Target, the bacterial molybdopterin synthase sulfur carrier subunit: MLTVTIRYFAALRESRGRDHETLEVAEGTTAKALYATLFPPGPLGALPVAYAINLTYVSGDTALSDGDELAFIPPVGGG

Starting antibody Fv, numbered sequentially along each chain: VH: QVQLVQSGAELKKPGASVKLSCKASGYTFTNYEMSWVKQATGQGLEWIGEIIPAFDVAYYNEKFKGRATLTADKSTSTAYMELRSLRSEDSAVYFCARDEDDVSLDIWGTGTTVTVSS VL: DIQMTQSPSSLSASVGDRVTITCKASDHIDNFLAWYQQKPGQAPRLLISGASTLQTGVPSRFSGSGTGKDYTLTISSLQPEDFATYYCQQYRSNSLTFGGGTKVEIK

The predicted pose of the binder on its target:
Amino acid sequence: MLTVTIRYFAALRESRGRDHETLEVAEGTTAKALYATLFPPGPLGALPVAYAINLTYVSGDTALSDGDELAFIPPVGGG
Amino acid sequence: QVQLVQSGAELKKPGASVKLSCKASGYTFTNYEMSWVKQATGQGLEWIGEIIPAFDVAYYNEKFKGRATLTADKSTSTAYMELRSLRSEDSAVYFCARDEDDVSLDIWGTGTTVTVSS
Amino acid sequence: DIQMTQSPSSLSASVGDRVTITCKASDHIDNFLAWYQQKPGQAPRLLISGASTLQTGVPSRFSGSGTGKDYTLTISSLQPEDFATYYCQQYRSNSLTFGGGTKVEIK
């Protein structure tokens, strides 16, 4: 099991009721697989989020490492 | 020690744009989000949106979408707010404020007065 | 949007008085509530976050309480420097909203 910290923003923060949380996940868990677990099919699960690990953008296929900080970055609206 | 220093007062005509700055010091700029808050004379506080400097993304109050643009320059630890198509109702003091603990605002800038008059 | 209704809009009090300000949310905000103090010509100052957590440097005469939709700021013994306007703010939703403010004036 890996320990990861997740950062939430915008609608994801609102849905989770917190701006971060620490979870244990299985080895080999990818950023997008973890997203799908936390936000099942529906409006939030369908969002084309970006992923960042330790403040660096990564592909959703990137496997997590122990101690990673994973950010889910929802699409920005018009401004 | 921790400070947010904002740019000076602005006098504008309706239809113009304004770009306000907020320079951070005393902390790691990319570790925190930053909000912008409007206060019209004698009125309450209204959240405009937040910028996330680490990821260069911003999220907006729906009321300000399409007119406000939030940006940040990591190299100078400076956040910016541009407000376009100014109206007299945009006359206000504008604050930047550092987000802490799910967007409670723990450190506030000095404020910038914007006056829009014809 | 979660609306914040703050009461009273103003009050007059004397030094030493116990002052109570209330804030009611239109939906449950799960203690994601902050209180700010603002003096004329100054930026707001964060007093309390998480409904009840006193910020560093804020005098212990300030306290916050409440749950669900109903929250209270209390000043146990009003001091001259406490004459200011106070705002609540919810941060439960991603659309942050403030109460309308309570101006505390000298009697």

All structures and binding outcomes here are predicted from computer models of the complex, not measured.

## Trial 1: CDR-H1 and CDR-L1

Q: What do heavy-chain Glu33Thr and light-chain Phe32Ile do to the starting design?

A: Predicted affinity is about unchanged, so neither is kept. Thr33 gives up a salt bridge to target Arg7 and only grazes target Phe9, while Ile32 draws back from target Gly17. Target Arg13 loses its salt bridge with heavy-chain Glu50, but new contacts with light-chain Tyr91 may compensate.

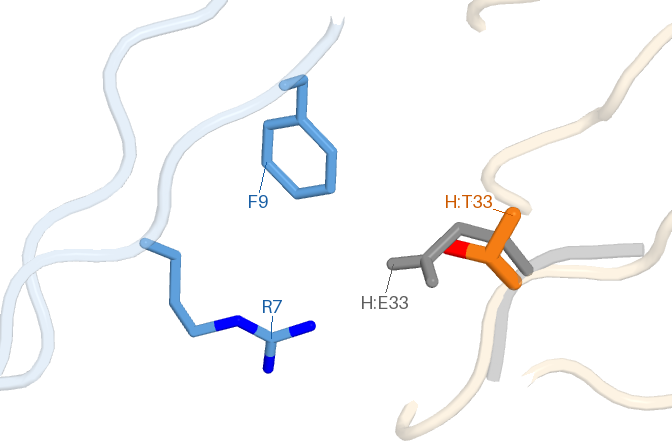
Heavy-chain Glu33Thr near target Arg7 and Phe9, with the old side chain gray, the new one orange and target residues blue. Only one of the repeated predictions is pictured each time, with dashes for its possible hydrogen bonds; only those that persist from model to model count as bonds in the text.

## Trial 2: CDR-H2 and CDR-H3

Q: How does heavy-chain Phe55Tyr/Val103Leu compare with the start?

A: It is superior by the score and becomes the current lead. Like phenylalanine, Tyr55 lies against a largely hydrophobic target patch of Phe9, Ala52, Leu55, Tyr57, Ala71 and Ile73, with a backbone hydrogen bond to Tyr57. Leu103 still rests on target Arg13, which trades its heavy-chain Glu50 salt bridge for hydrogen bonds with light-chain Tyr91, Ser93 and Asn94. Neither substitution can be credited alone.

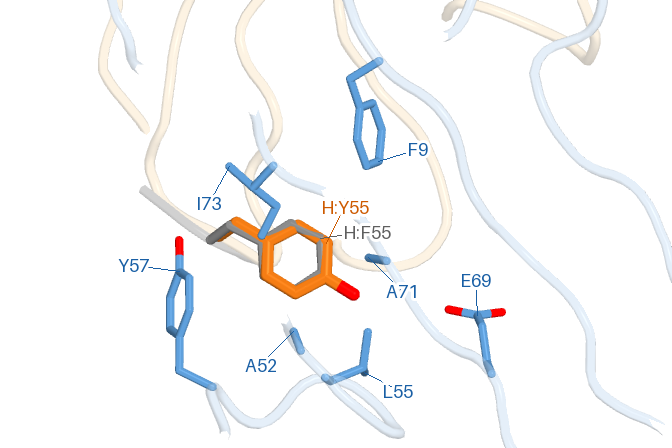
Heavy-chain Phe55Tyr among target Phe9, Leu55, Tyr57 and Ile73.

## Trial 3: CDR-L1 and CDR-L3

Q: What follows from light-chain Phe32Tyr/Asn94Asp?

A: The prediction is about level, and the current lead stays. Tyr32 adds a hydrogen bond to the backbone of target Gly17. Asp94 gains one to target Ala11, but loses the bond to target Arg13 and puts negative charge beside target Glu14. These effects may cancel.

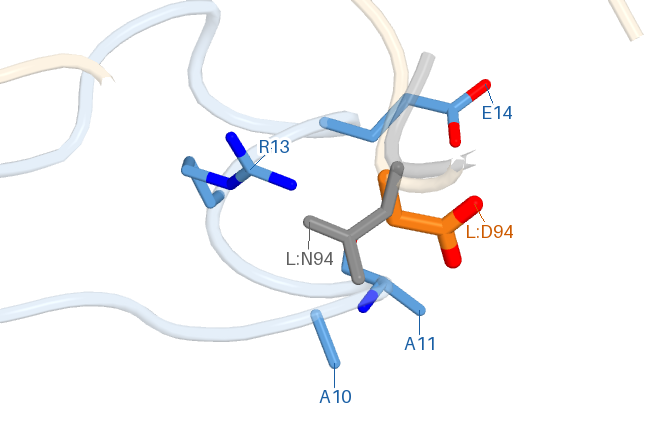
Light-chain Asn94Asp near target Ala11, Arg13 and Glu14.

## Trial 4: Neighbors in CDR-H2

Q: How does heavy-chain Val57Phe/Ala58Phe fare?

A: Predicted affinity decreases sharply. Val57 had nestled against target Ile73 and Val76, with Ala58 just brushing Val76. Two adjacent rings may be too bulky here, but the variant has no reliable modeled position to confirm that.

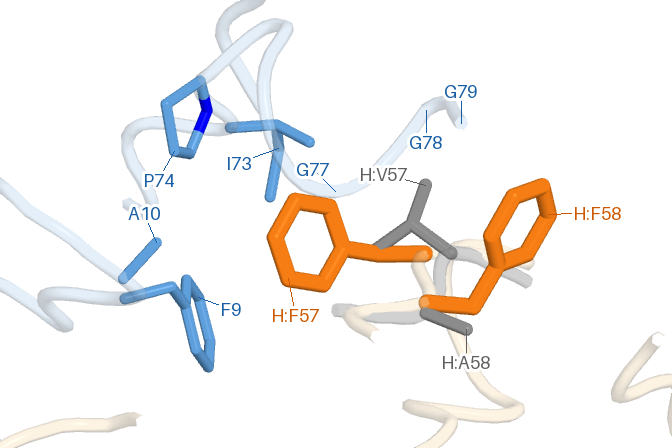
Heavy-chain Val57Phe/Ala58Phe near target Phe9, Ile73 and Pro74.

## Trial 5: Two tyrosines

Q: What happens with heavy-chain Tyr55Trp and light-chain Tyr91Lys?

A: The result is a large predicted loss, and the complex cannot be modeled with confidence. Tryptophan may overfill the patch that Tyr55 covers. Lysine also brings positive charge to a position whose backbone bonded to target Arg13. Either could be responsible.

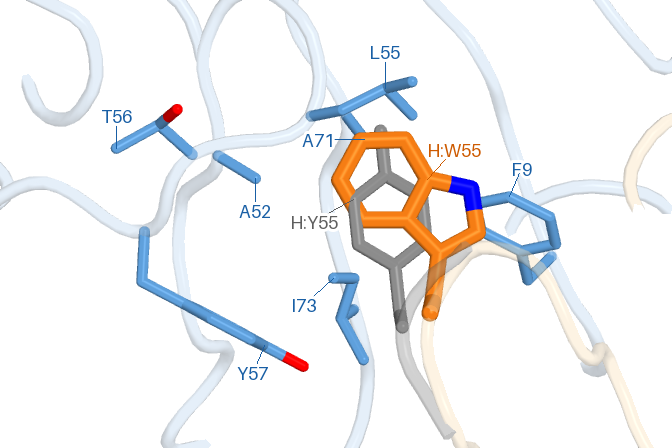
Heavy-chain Tyr55Trp among target Phe9, Leu55, Tyr57 and Ile73.

## Trial 6: Along CDR-H2

Q: Where does heavy-chain Ala54Pro/Tyr59Asp land?

A: It comes out far behind in the prediction. Tyr59 had covered target Ala10, Pro74 and Val76 and hydrogen-bonded to the Pro74 backbone, whereas the short, charged Asp59 scarcely reaches Ala10. The salt bridge from heavy-chain Glu33 to target Arg7 also disappears. These losses probably outweigh Pro54's closer contact with target Leu55.

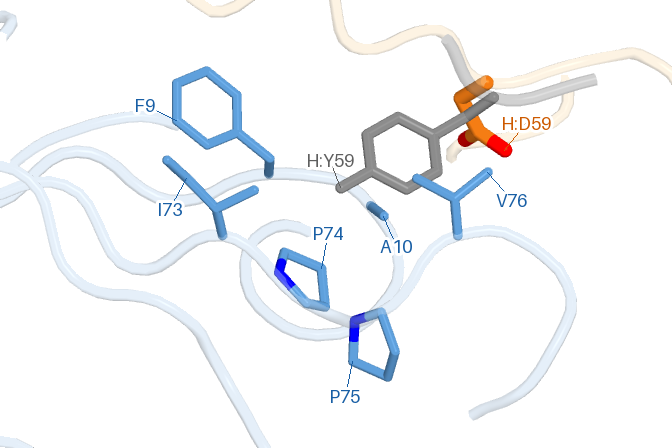
Heavy-chain Tyr59Asp near target Ala10, Pro74 and Val76.

## Trial 7: Light-chain aromatics

Q: What does light-chain Phe32Tyr/Tyr91Ser bring?

A: Predicted affinity increases, making this the current lead. Tyr32's hydroxyl again allows a bond to the target Gly17 backbone. Ser91 keeps the backbone bond to target Arg13, which evidently needs no ring. Light-chain Asn94 shifts a hydrogen bond from Arg13 to target Glu14. Tyr32 gave no net gain in trial 3, so its companion substitution seems to matter.

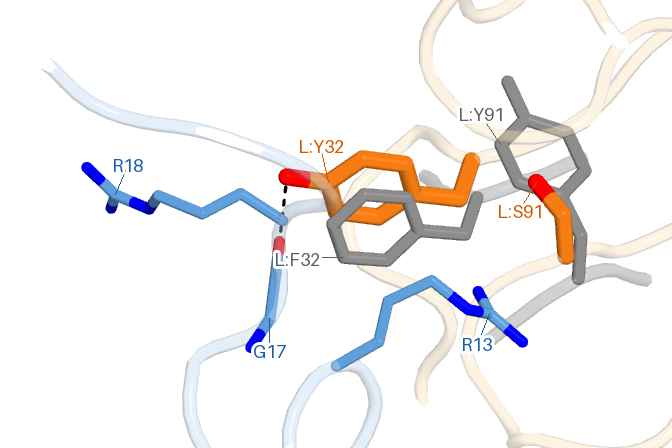
Light-chain Phe32Tyr/Tyr91Ser beside target Arg13, Gly17 and Arg18.

## Trial 8: CDR-H2 and CDR-L3

Q: What comes of heavy-chain Tyr55Phe with light-chain Ser93Asp?

A: The pair is inferior by the score. Phe55 keeps Tyr55's contacts, so suspicion falls on Asp93. It loses the backbone bond to target Arg13 and sits against the acidic target Glu14, while light-chain Asn94 loses its packing and backbone bond with Glu14.

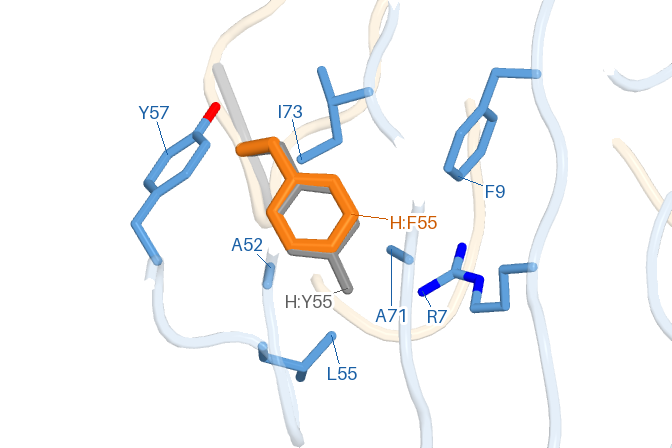
Heavy-chain Tyr55Phe among target Phe9, Leu55, Tyr57 and Ile73.

## Trial 9: Polar side chains

Q: How do heavy-chain Tyr55Asn and light-chain Ser91Lys/Leu96Asp perform together?

A: They fall far behind in the prediction, with no dependable binding arrangement. Asn55 lacks a ring to cover the hydrophobic patch, and Lys91 may repel target Arg13. Asp96 adds a charge where leucine only skimmed Arg13. The causes cannot be separated.

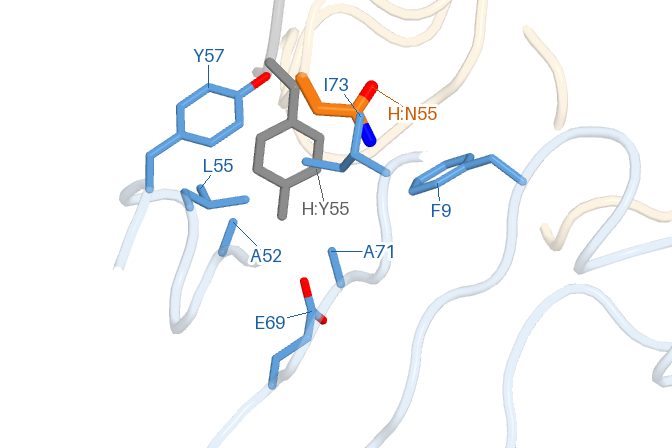
Heavy-chain Tyr55Asn, overlaid on the earlier design's pose, near target Phe9, Leu55 and Tyr57.

## Trial 10: Charges in CDR-L3

Q: What is the effect of light-chain Ser93Arg/Asn94Asp?

A: Predicted affinity decreases. Arg93 forms a salt bridge with target Glu14 but forfeits the backbone bond to target Arg13. Asp94 bonds to the target Ala11 backbone, yet loses asparagine's hydrogen bonds to Glu14 and puts a like charge near it. The salt bridge apparently does not repay these costs.

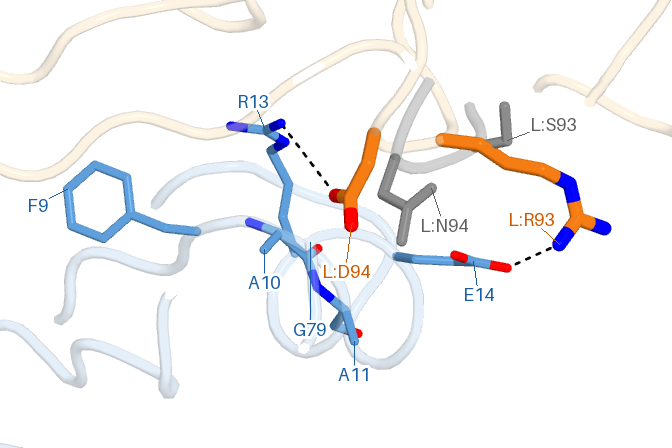
Light-chain Ser93Arg/Asn94Asp near target Ala11, Arg13 and Glu14.

## Trial 11: Positions 54 and 93

Q: How does heavy-chain Ala54Asn combine with light-chain Ser93Asp?

A: This is a predicted loss, even though Asn54 hydrogen-bonds to the target Leu55 backbone and heavy-chain Glu50 regains its salt bridge to target Arg13. Asp93 again meets the like charge of target Glu14. Light-chain positions 91 and 93 lose their backbone bonds to Arg13, and Asn94 loses its backbone bond to Glu14. The echo of trial 8 suggests that aspartate suits position 93 poorly.

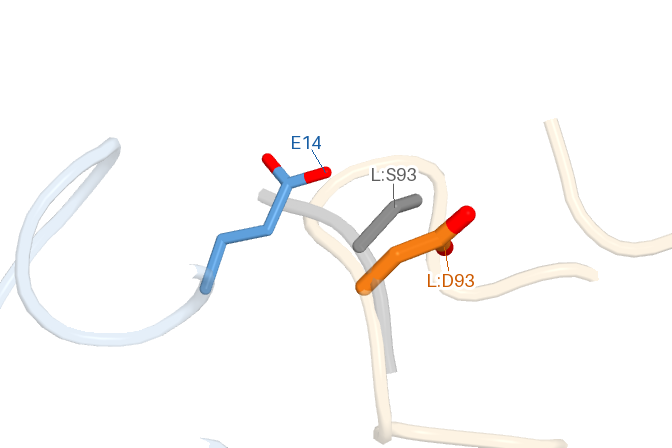
Light-chain Ser93Asp beside target Glu14.

## Trial 12: Positions 52 and 93

Q: What about heavy-chain Ile52Leu with light-chain Ser93Ala?

A: The variant comes out ahead in the prediction and becomes the current lead. Leu52 keeps the hydrophobic contact with target Phe9. Ala93 preserves the backbone bond to target Arg13, and light-chain Asn94 adds another while giving up one bond to target Glu14. A small, neutral residue at 93 may help this loop settle, though Leu52 could also contribute.

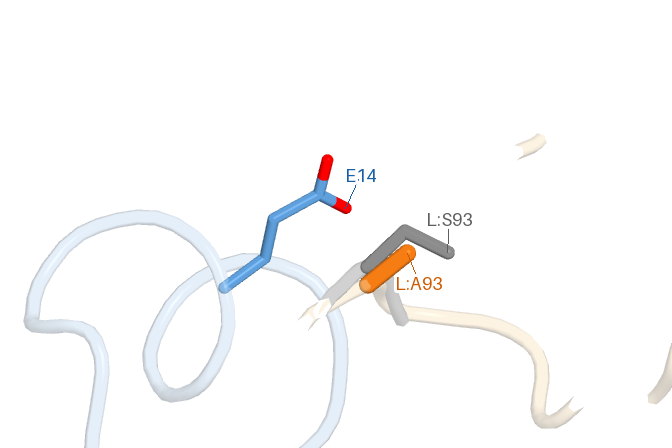
Light-chain Ser93Ala beside target Glu14.

## Trial 13: Both CDR3 loops

Q: What do heavy-chain Leu103Gly and light-chain Asn94Met change?

A: Predicted affinity drops steeply. Glycine has no side chain to replace Leu103's packing against target Arg13. Met94 touches target Ala10 and Ala11 and keeps the backbone bond to Glu14, but loses the one to Arg13. Stripping two contacts from this arginine is a plausible cause.

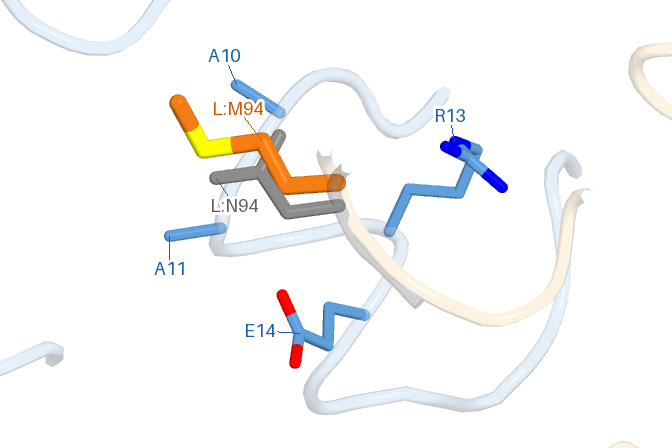
Light-chain Asn94Met near target Ala10, Ala11, Arg13 and Glu14.

## Trial 14: Three loops

Q: How do heavy-chain Glu33Met/Ala54Phe and light-chain Ser91Tyr fare?

A: They are far inferior by the score, and the binder's placement becomes uncertain. Met33 cannot form a salt bridge with target Arg7, and Phe54 may crowd target Leu55. Earlier leads carried Tyr91, and trial 1 tolerated losing the bridge, so bulk at 33 or 54 is a reasonable suspect.

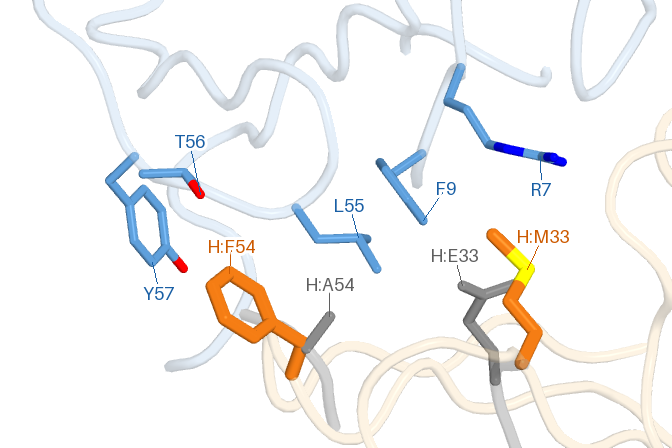
Heavy-chain Glu33Met/Ala54Phe near target Arg7, Phe9 and Leu55.

## Trial 15: CDR-H1 and CDR-H2

Q: Where does heavy-chain Glu33Trp/Leu52Asp/Ala58Leu stand?

A: It shows a large predicted loss and yields no trustworthy complex. Glu33 and Leu52 had both leaned on target Phe9, so a large ring and a carboxylate may disrupt that fit. Leu58's role beside target Val76 is unknown.

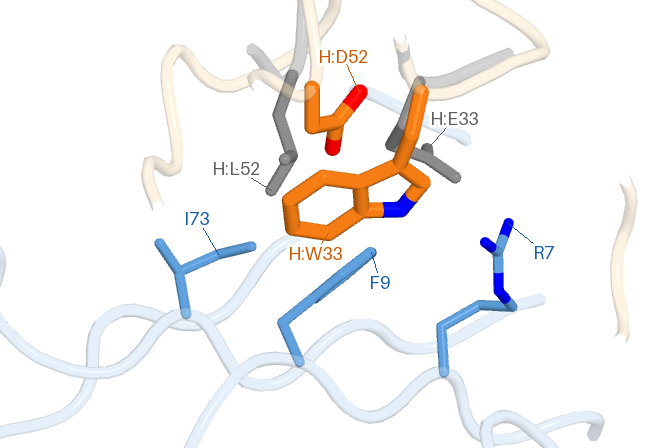
Heavy-chain Glu33Trp/Leu52Asp, overlaid on the earlier design's pose, near target Arg7, Phe9 and Ile73.

## Trial 16: Within CDR-L3

Q: What results from light-chain Asn94Asp/Leu96Phe?

A: It comes out behind in the prediction. Asp94 retains asparagine's contacts but adds negative charge near target Glu14, and Phe96 hardly meets target Arg13, much like leucine. Repulsion may contribute, as may the loss of heavy-chain Glu33's salt bridge to target Arg7.

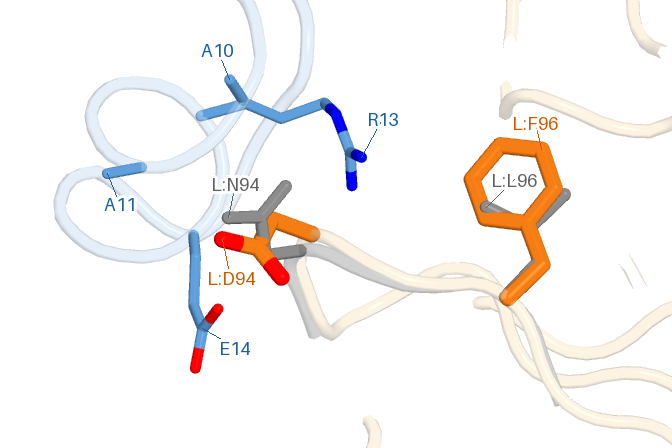
Light-chain Asn94Asp/Leu96Phe near target Ala10, Arg13 and Glu14.

## Trial 17: Positions 30, 31 and 53

Q: What does heavy-chain Thr30Ile/Asn31Lys/Pro53Val do?

A: It brings a predicted gain and becomes the current lead. Ile30 presses against target Leu55, which threonine only brushed. Lys31 remains marginal, Val53 makes no lasting target contact, and heavy-chain Val57 leaves target Val76. The new hydrophobic contact is the most visible explanation, but it was not tested alone.

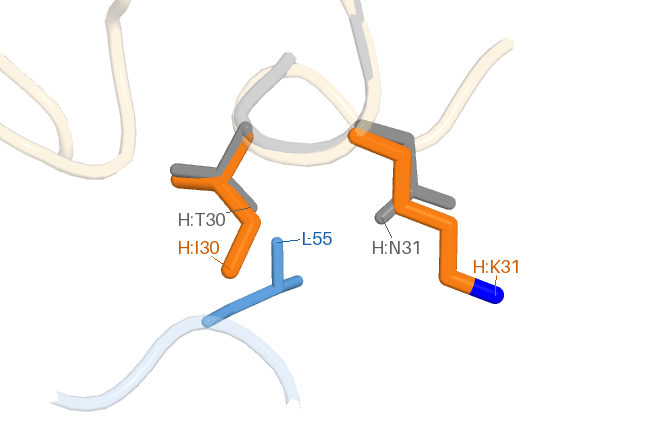
Heavy-chain Thr30Ile/Asn31Lys beside target Leu55.

## What the predictions favor

The best design comes from trial 17. It carries heavy-chain Thr30Ile/Asn31Lys/Ile52Leu/Pro53Val/Phe55Tyr/Val103Leu and light-chain Phe32Tyr/Tyr91Ser/Ser93Ala. It is far superior to the start by the score, and its interface is confidently modeled.

Final sequence: VH: QVQLVQSGAELKKPGASVKLSCKASGYTFIKYEMSWVKQATGQGLEWIGEILVAYDVAYYNEKFKGRATLTADKSTSTAYMELRSLRSEDSAVYFCARDEDDLSLDIWGTGTTVTVSS VL: DIQMTQSPSSLSASVGDRVTITCKASDHIDNYLAWYQQKPGQAPRLLISGASTLQTGVPSRFSGSGTGKDYTLTISSLQPEDFATYYCQQSRANSLTFGGGTKVEIK

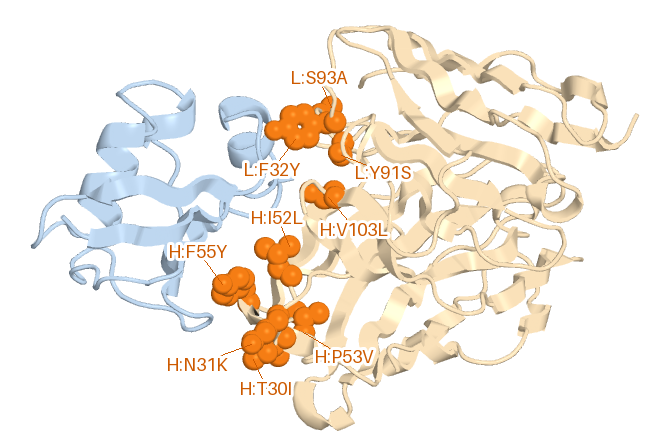
The final complex, with the target pale blue, the binder pale orange and side chains that differ from the start shown as orange spheres.

Across target Phe9, Leu55, Tyr57, Ile73 and Pro74, the predictions favor heavy-chain tyrosines at 55 and 59, with aliphatic side chains at 30, 52 and 57. Heavy-chain Glu33 pairs with target Arg7, though one variant held level without it.

Around target Arg13 and Glu14, they favor heavy-chain Leu103, small neutral residues at light-chain 91 and 93, and light-chain Asn94, with that light-chain loop bonding largely through its backbone. Light-chain Tyr32 adds a hydrogen bond to target Gly17.

They disfavor charged residues at light-chain 91 and 93, aspartate at light-chain 94, extra bulky rings in CDR-H1 and CDR-H2, and small replacements for heavy-chain Tyr55, Tyr59 or Leu103. Each of these preferences is inferred from substitutions made in combination.